The surface this nanobody covers is a mostly helical patch on a Selenomonadaceae protein containing a ribosomal protein eL8/eL30/eS12/Gadd45 domain. It combines nonpolar side chains, including a methionine and two phenylalanines, with positively charged lysine and arginine. All structures and changes in binding described here come from computation, not measurement.

Target sequence: MNEQKIFNLLGMAQRAGRIASGDFAVTKAVEGKKARLLLVAKDASEETRKRYRQLAAKAKIELFYLGDRELLGHCIGKDFRAVAAVLDAGFANAIAKHCRSDSDTGVD

Starting nanobody sequence: QVQLVESGGGMVQPGGSLRLSCAASGFTLSSNNMHWVRRAPGKGPEWVSTIDSWDGDTYYADSVKGRFTISRDNAKNTLYLQMNSLKPEDTALYYCAKYLHDYYPKKNDLGYWGQGTQVTVSS

Structure prediction before any mutation:
């Protein structure tokens, strides 16, 4: 996983207005069928991870674990964020590609 | 000092084409993520396209995908937006932009852009 590239893409997507972050906004984006990809901080609670795995599975959206809450928040100009949703297909595909390319070293 | 000068706008019929240019000075264009943003009459800014400095990958708003192409000429320190199959809803003032930080590592969100170049699409 090339985390530097992923964080760069997240920052650009945020400037493009194509990121929702935090529980309320992400849930609304998924329910409104605007979310294309979910990113969950690796240090999020098990309850949080389970919630978003279930939400992503129901909506048939890919989900990846990335960084920690501080880093995920920072790359999009926020403090702490356990979750973010990418709302643009182009950014989502590019981010997912880099998340999956780290699977070259293994799953998860 | 950072300067961005947009040009190439004009009046065109629906289905027509224009190429916008953005001449950059005071920084190396190829070392920065570069963006096109537009403002239609009475509306706020709308992101149009981005080119990534890392690898040159490009990204587009859904409303312009397949019709617009962002590119750069590093030797001329110039950004371009090729606009094809223009529609009346593309009518806007077009700006190129660079930001100090794309990652938002700080609260201060400094952006640089020029005066814009007007694109008008009407029959």
């Amino acid at each position: 996983m090339n985390e530097q590239k992923i964080f760069n893409l997240l920052g650009m997507a945020q400037r493009a207005g194509r990121i929702a972050s935090g529980d309320f906004a992400v849930t609304k984006a998924v329910e409104g069928k605007k979310a294309r990809l979910l990113l969950v901080a690796k240090d999020a609670s098990e309850e949080t991870r389970k919630r978003y795995r279930q939400l992503a599975a129901k909506a048939k959206i890919e989900l990846f674990y990335l960084g920690d809450r501080e880093l995920l928040g920072h790359c999009i100009g926020k403090d702490f964020r356990a979750v973010a949703a990418v709302l643009d297909a182009g950014f989502a595909n590019a981010i997912a590609k880099h998340c999956r390319s780290d699977s070259d070293t293994g799953v998860d | 000092q950072v300067q961005l000068v947009e040009s190439g706008g004009g009046m065109v019929q629906p289905g027509g084409s224009l190429r916008l240019s953005c001449a950059a000075s005071g920084f190396t264009l190829s070392s920065n993520n570069m963006h096109w943003v537009r403002r239609a009459p009475g509306k706020g800014p709308e992101w149009v396209s981005t080119i990534d400095s890392w690898d040159g990958d490009t990204y587009y708003a859904d409303s312009v995908k397949g019709r617009f192409t962002i590119s750069r000429d590093n030797a001329k320190n110039t950004l371009y937006l090729q606009m094809n199959s223009l529609k009346p809803e593309d009518t806007a003032l077009y700006y190129c932009a660079k930001y100090l930080h794309d990652y938002y590592p700080k609260k201060n969100d400094l952006g640089y852009w020029g005066q814009g170049t007007q694109v008008t699409v009407s029959s």

Residues are numbered sequentially along each chain, not by an antibody scheme. At the start, all three binding loops (CDRs) touch the target. Binder Asn33 in CDR1 meets target Asn8 and Met12, binder Asp52 and Asp55 in CDR2 pair with target Lys5, and several CDR3 residues gather around target Arg15. Each mutant is built on, and compared with, the best design so far, called the incumbent.

## Mutant 1

N33Q, D52N and Y99R together give a large predicted loss. In the incumbent, binder Asn33 hydrogen-bonds to target Asn8, Asp52 forms a salt bridge with target Lys5, and Tyr99 lies against target Arg15. The mutant cannot be placed reliably on the target. The longer amide, the lost negative charge or repulsion between arginines could each contribute.

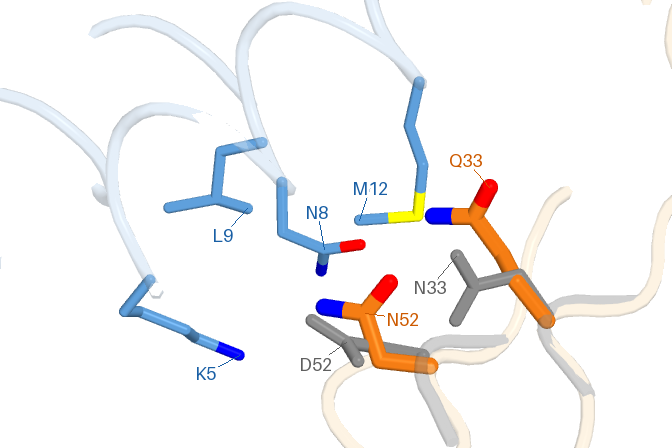
D52N and N33Q are overlaid on the earlier pose near target Lys5, Asn8 and Met12, with old side chains gray, new ones orange and target residues blue. Here and below, any dashes link polar atoms that lie close in one sampled model; a bond that most other predictions lack is treated as absent in the text.

## Mutant 2

Y104Q, in CDR3, leaves predicted affinity about the same, and the starting design stays. The tyrosine only grazes target His74 and Cys75, and the glutamine is similarly loose against target His74 and Gly77. In this pose there seems to be little contact to lose.

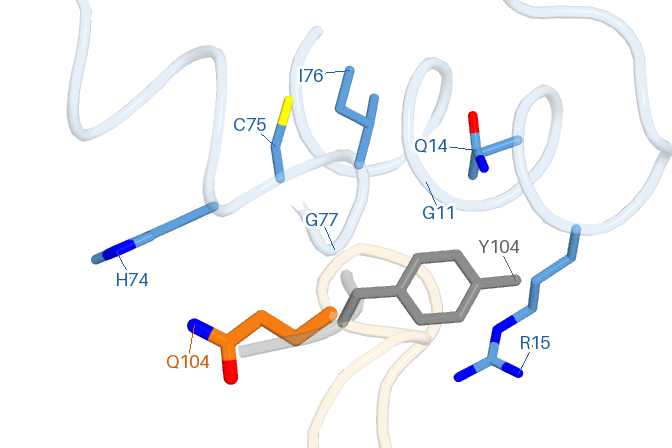
Y104Q is shown with target residues including His74, Cys75 and Gly77.

## Mutant 3

S53K and W54F, both in CDR2, are expected to enhance affinity, and this mutant becomes the incumbent. Where binder Trp54 rests on target Lys5 alone, Phe54 also reaches target Gln4 and Asn8, so the smaller ring may sit better along the helix. Binder Lys53 brushes target Asn8, whereas the serine has no steady partner.

Elsewhere, binder Asp102 and Tyr103 gain backbone hydrogen bonds to target Arg15, while binder Asp52 loses its salt bridge. Neither change can be credited alone.

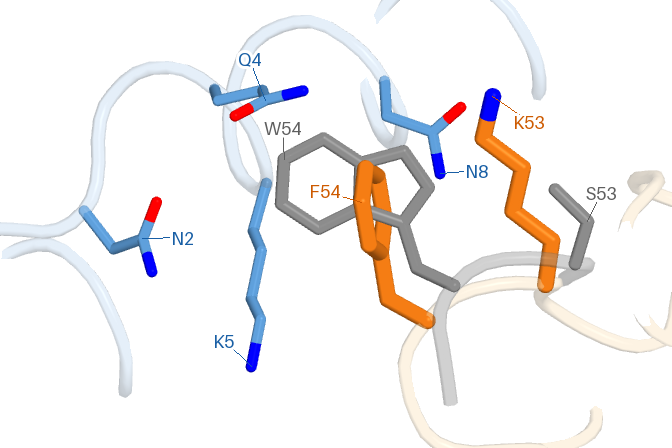
W54F and S53K are shown beside target Gln4, Lys5 and Asn8.

## Mutant 4

With T50R, K53H and Y59F in CDR2, predicted affinity decreases sharply. The incumbent's Thr50 touches target Met12, its Lys53 is peripheral, and its Tyr59 covers target Leu9, Gly90, Phe91 and Ala94. No dependable complex emerges for the mutant. Phenylalanine preserves the ring, so a long, charged arginine crowding the methionine is the more obvious suspect, though unproven.

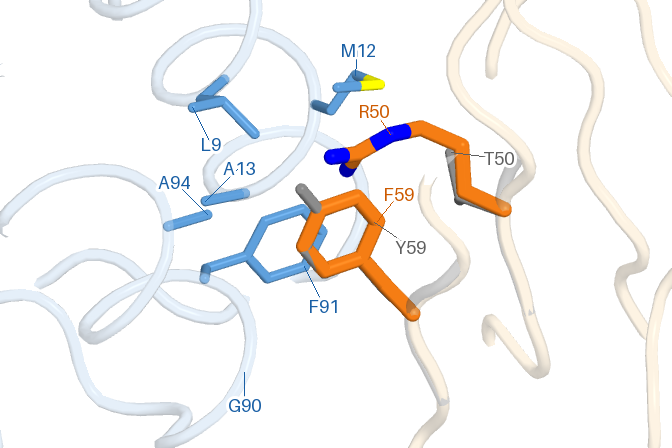
Y59F and T50R are overlaid on the earlier pose near target Leu9, Met12 and Phe91.

## Mutant 5

F54L with Y99Q is strongly disfavored by the calculation. Two binder rings disappear: Phe54 from target Gln4, Lys5 and Asn8, and Tyr99 from target Arg15. The new contacts are too uncertain to describe, but leucine and glutamine may be poor substitutes for these broad, flat surfaces.

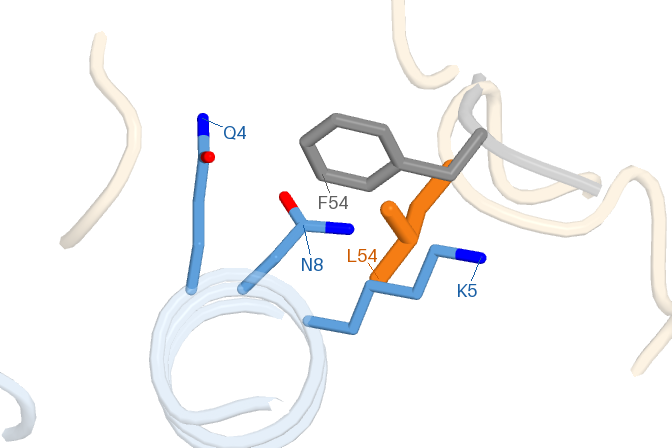
F54L is overlaid on the earlier pose beside target Gln4, Lys5 and Asn8.

## Mutant 6

H35S in CDR1 and Y104F in CDR3 are expected to reduce affinity. Binder position 35 skims target Met12 with either side chain. Binder Tyr104, more engaged in this incumbent than at the start, lies against target Gln14, Arg15 and Ile76 and makes main-chain hydrogen bonds with target Cys75 and Gly77.

Phe104 moves to target Phe7 and Leu71, and binder Tyr103 loses its bond to target Arg15. The cost could come from this rearrangement or from removing the histidine.

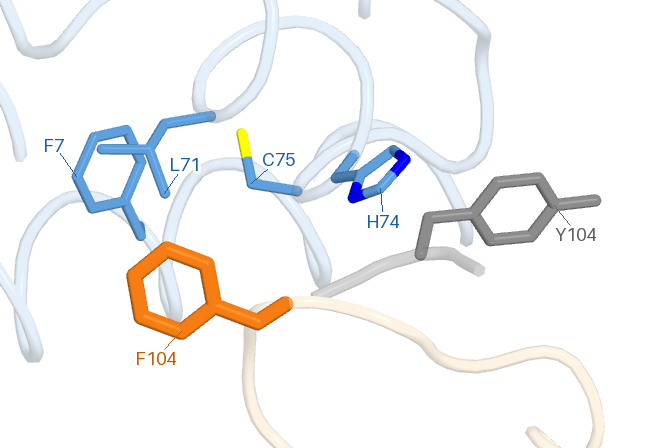
Y104F is shown near target Phe7 and Leu71, with the old binder overlaid on the new pose.

## Mutant 7

D52W and F54N in CDR2 bring a large predicted loss, with no trustworthy binding geometry. Tryptophan may be too bulky for the space binder Asp52 occupies beside target Met12. Asparagine, meanwhile, removes the ring that spans target Gln4, Lys5 and Asn8.

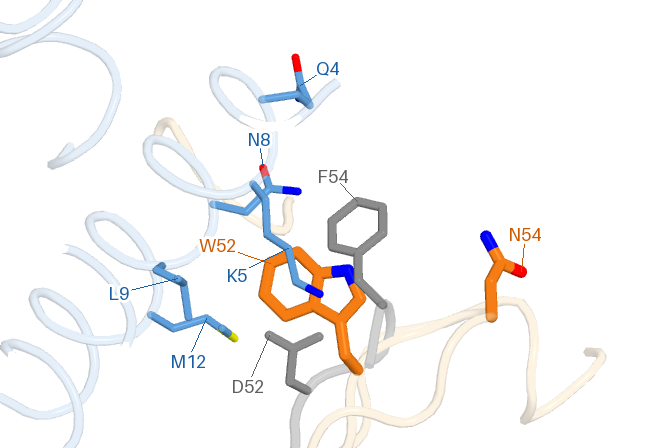
D52W and F54N are shown with target Gln4, Lys5, Asn8 and Met12.

## Mutant 8

Combining D52L, Y99W and D102N is expected to reduce affinity greatly. In the incumbent, Asp52 touches target Met12, while Tyr99 and Asp102 engage target Arg15. The mutant's position is unresolved, but removing two negative charges and enlarging a ring plausibly worsens the match to this positively charged helix.

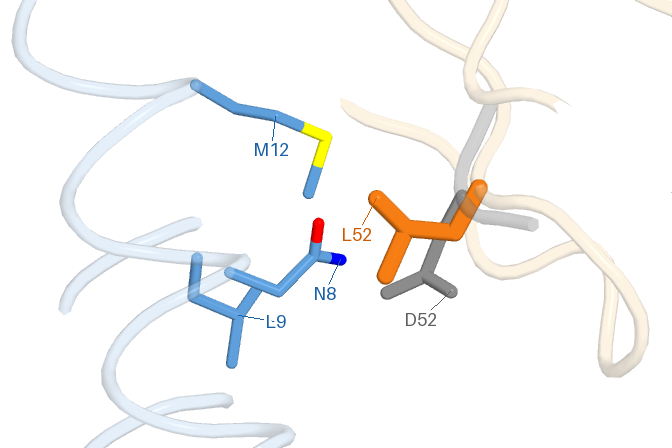
D52L is overlaid on the earlier pose near target Asn8, Leu9 and Met12.

## Mutant 9

Y59T, D102E and Y103D are heavily disfavored, and the calculation finds no convincing complex. They remove binder Tyr59 from the nonpolar patch around target Phe91, lengthen a residue bonded to target Arg15, and swap the ring on target His74 and Cys75 for an acid. Added negative charge apparently cannot replace aromatic packing here.

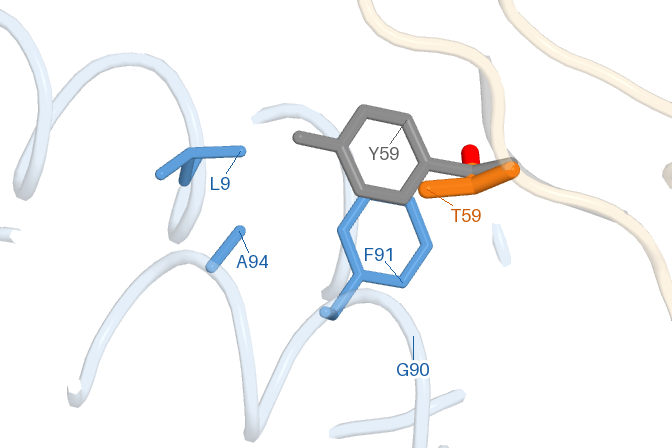
Y59T is overlaid on the earlier pose beside target Leu9, Gly90, Phe91 and Ala94.

## Mutant 10

With N33Y, K106R and N108G, predicted affinity decreases. Binder Tyr33 still touches target Asn8 and Met12 but lacks the asparagine's hydrogen bond, and binder Thr50 and Asp52 come away from that methionine. In CDR3, Arg106 keeps the lysine's salt bridge to target Asp79 but loses contact with target Lys78, and binder position 108 has no steady partner either way. Bulk at position 33 is a plausible cause, though not isolated.

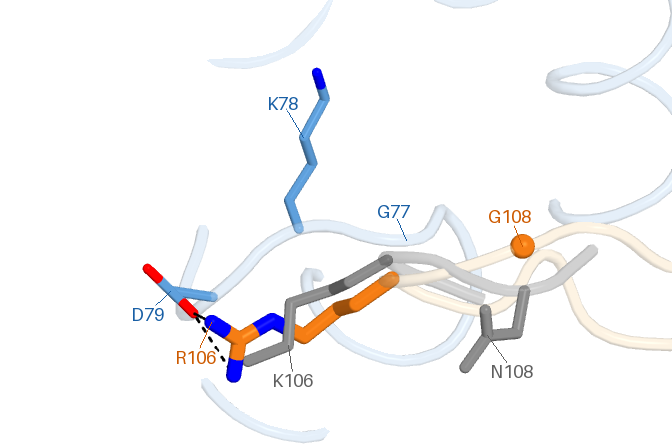
K106R and N108G are shown with target Gly77, Lys78 and Asp79.

## Mutant 11

N33T alone produces a large predicted loss. The threonine loses the hydrogen bond to target Asn8 and hardly reaches target Met12. Binder Trp47, Asp52 and Tyr59 also shed contacts, and a new salt bridge from binder Asp57 to target Lys5 does not compensate. Asparagine's reach and amide group appear to suit this CDR1 site much better than a short, branched side chain.

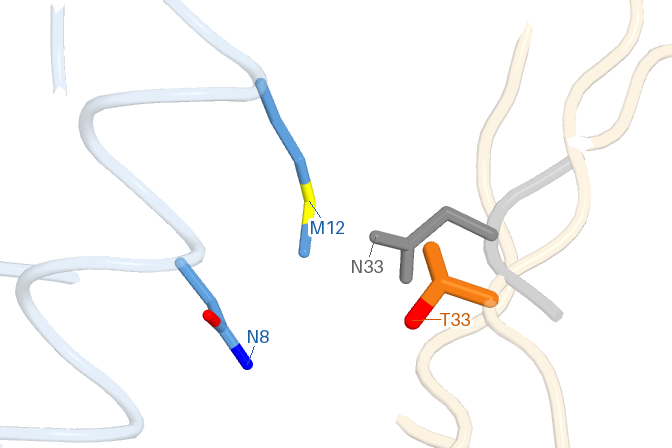
N33T is shown beside target Asn8 and Met12.

## Mutant 12

The CDR3 changes Y99G, Y104H and D109N are expected to reduce affinity severely. All three original residues contact target Arg15, the tyrosines by packing and Asp109 through a salt bridge. No reliable model shows what replaces them, but arginine pairs well with rings and carboxylates, and this mutant probably dismantles that environment.

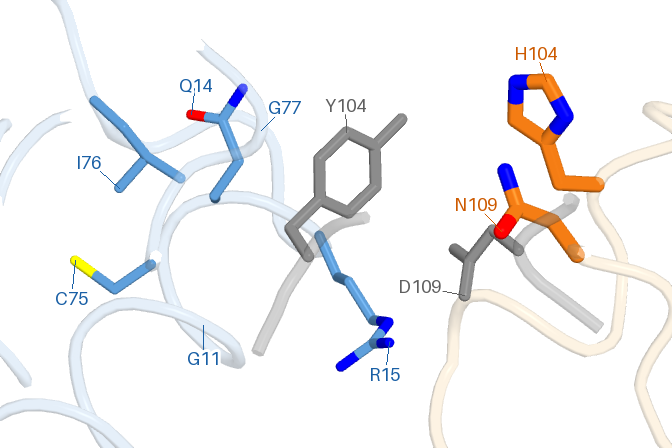
Y104H and D109N are overlaid on the earlier pose near target Gln14, Arg15 and Ile76.

## Mutant 13

T28R, M34V and Y104F yield a predicted gain, and all three pass into the new incumbent. Binder Phe104 leaves the tyrosine's site by target Gln14 and Arg15 for target Phe7, Leu71, His74 and Cys75, a largely nonpolar surface suited to a ring without a hydroxyl. Binder Tyr103 shifts too, touching target Phe7 and hydrogen-bonding to target Gln4.

Y104F also appears in the disfavored mutant 6, so its companions matter. CDR1 positions 28 and 34 have no steady target contact before or after, leaving their contribution unexplained.

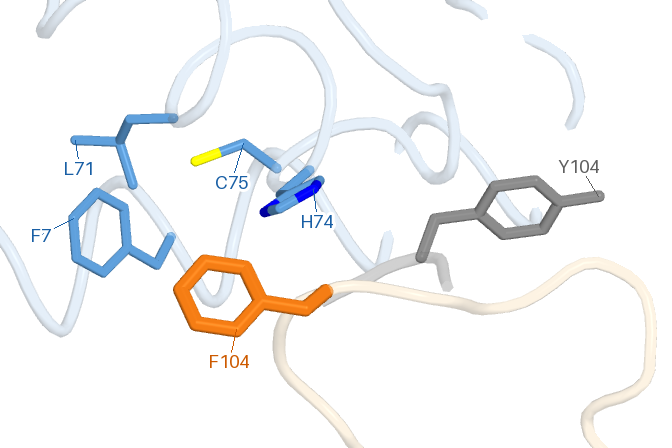
Y104F is shown with target Phe7, Leu71, His74 and Cys75, with the old binder overlaid on the new pose.

## Mutant 14

After L100K, H101N and F104Y in CDR3, predicted affinity decreases steeply. Binder position 100 remains without a steady partner, and position 101 keeps its backbone hydrogen bond to target Arg15. The restored tyrosine retains target His74 and Cys75 but loses target Phe7 and Leu71. Its hydroxyl may fit poorly there, or the new lysine may disturb the loop.

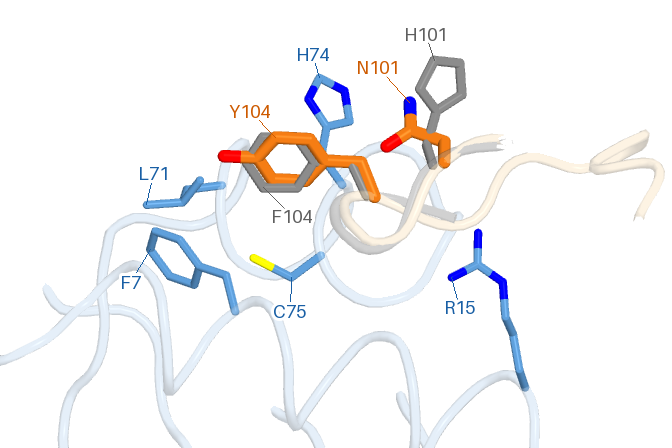
F104Y and H101N are shown with target Phe7, Arg15, Leu71, His74 and Cys75.

## Mutant 15

F54T is disfavored by the calculation. Threonine keeps none of the ring's contacts with target Gln4, Lys5 and Asn8, and binder Asn33 loses its hold on target Asn8 and Met12. New salt bridges, from binder Asp52 and Asp62 to target Lys5 and Arg36 respectively, do not make up the difference. The ring may help seat the neighboring loop as well as its own.

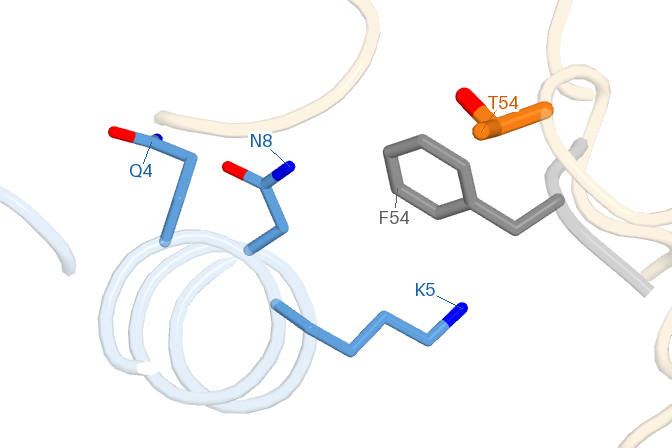
F54T is shown beside target Gln4, Lys5 and Asn8.

## Mutant 16

The single CDR2 change T50H leads to a large predicted loss. Binder Thr50 sits against target Met12, whereas the histidine mutant has no credible placement. Together with the arginine in mutant 4, this suggests there is little room for a larger side chain.

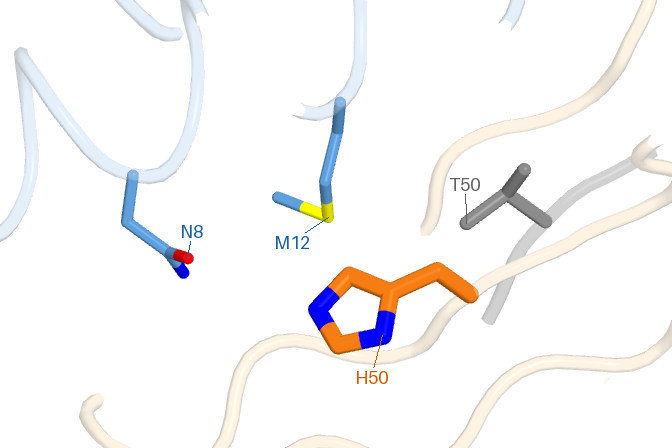
T50H is overlaid on the earlier pose near target Asn8 and Met12.

## Mutant 17

H101N by itself is expected to enhance affinity and is kept. Binder Asn101 makes the same backbone hydrogen bond to target Arg15 as the histidine, and binder Pro105 loses contact with target Gly77, so the contacts do not explain the gain. The result does suggest that the loss in mutant 14 involves L100K, F104Y or both.

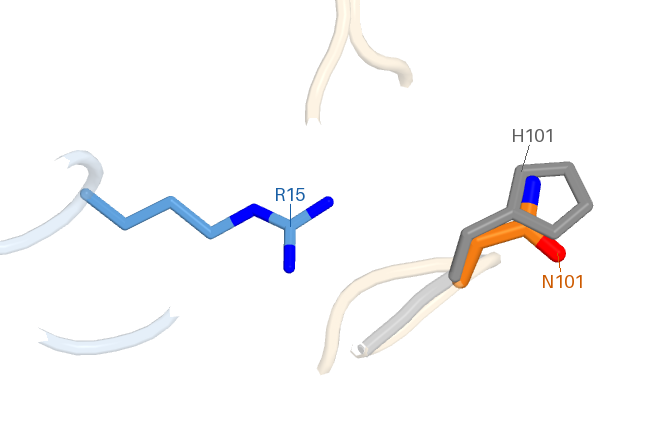
H101N is shown beside target Arg15.

## What the predictions favor

Mutant 17 is the best design overall. It carries T28R, M34V, S53K, W54F, H101N and Y104F, and its predicted affinity is far above that of the start.

Final sequence: QVQLVESGGGMVQPGGSLRLSCAASGFRLSSNNVHWVRRAPGKGPEWVSTIDKFDGDTYYADSVKGRFTISRDNAKNTLYLQMNSLKPEDTALYYCAKYLNDYFPKKNDLGYWGQGTQVTVSS

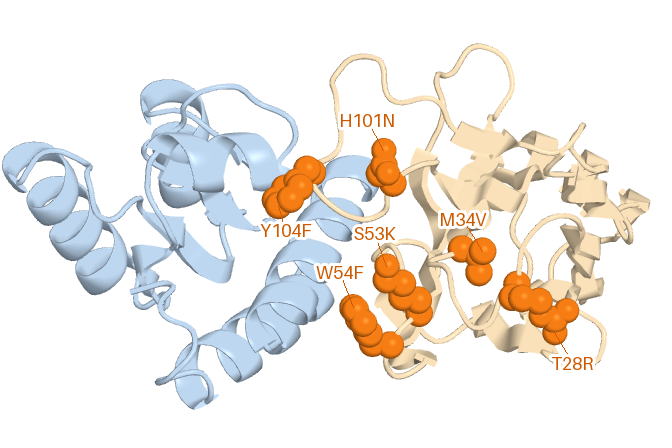
The final complex is shown with the target pale blue, the binder pale orange and side chains that differ from the start as orange spheres.

Around target Asn8 and Met12, the predictions favor compact binder residues: a hydrogen-bonding Asn33, with Thr50 and Asp52 alongside. They favor aromatic rings on the surrounding surface, with binder Phe54 along target Gln4, Lys5 and Asn8, binder Trp47 and Tyr59 on target Phe91, and binder Tyr103 on target Phe7. Binder Phe104 suits the patch at target Phe7 and Leu71, although it is favored only in the company of Arg28 and Val34.

Target Arg15 is best served by packing from binder Tyr99 and Pro105, backbone hydrogen bonds with Asn101 and Asp102, and the negative charge of Asp109. Binder Asp55 and Lys65 add salt bridges to target Lys5 and Asp88, though no mutant tests them.

The calculations argue against replacing binder Asn33, enlarging Thr50 or giving up the ring at position 54. Less directly, because the changes come in groups, they also discourage bulk at position 52, loss of the other interface rings, and stripping acids from around target Arg15.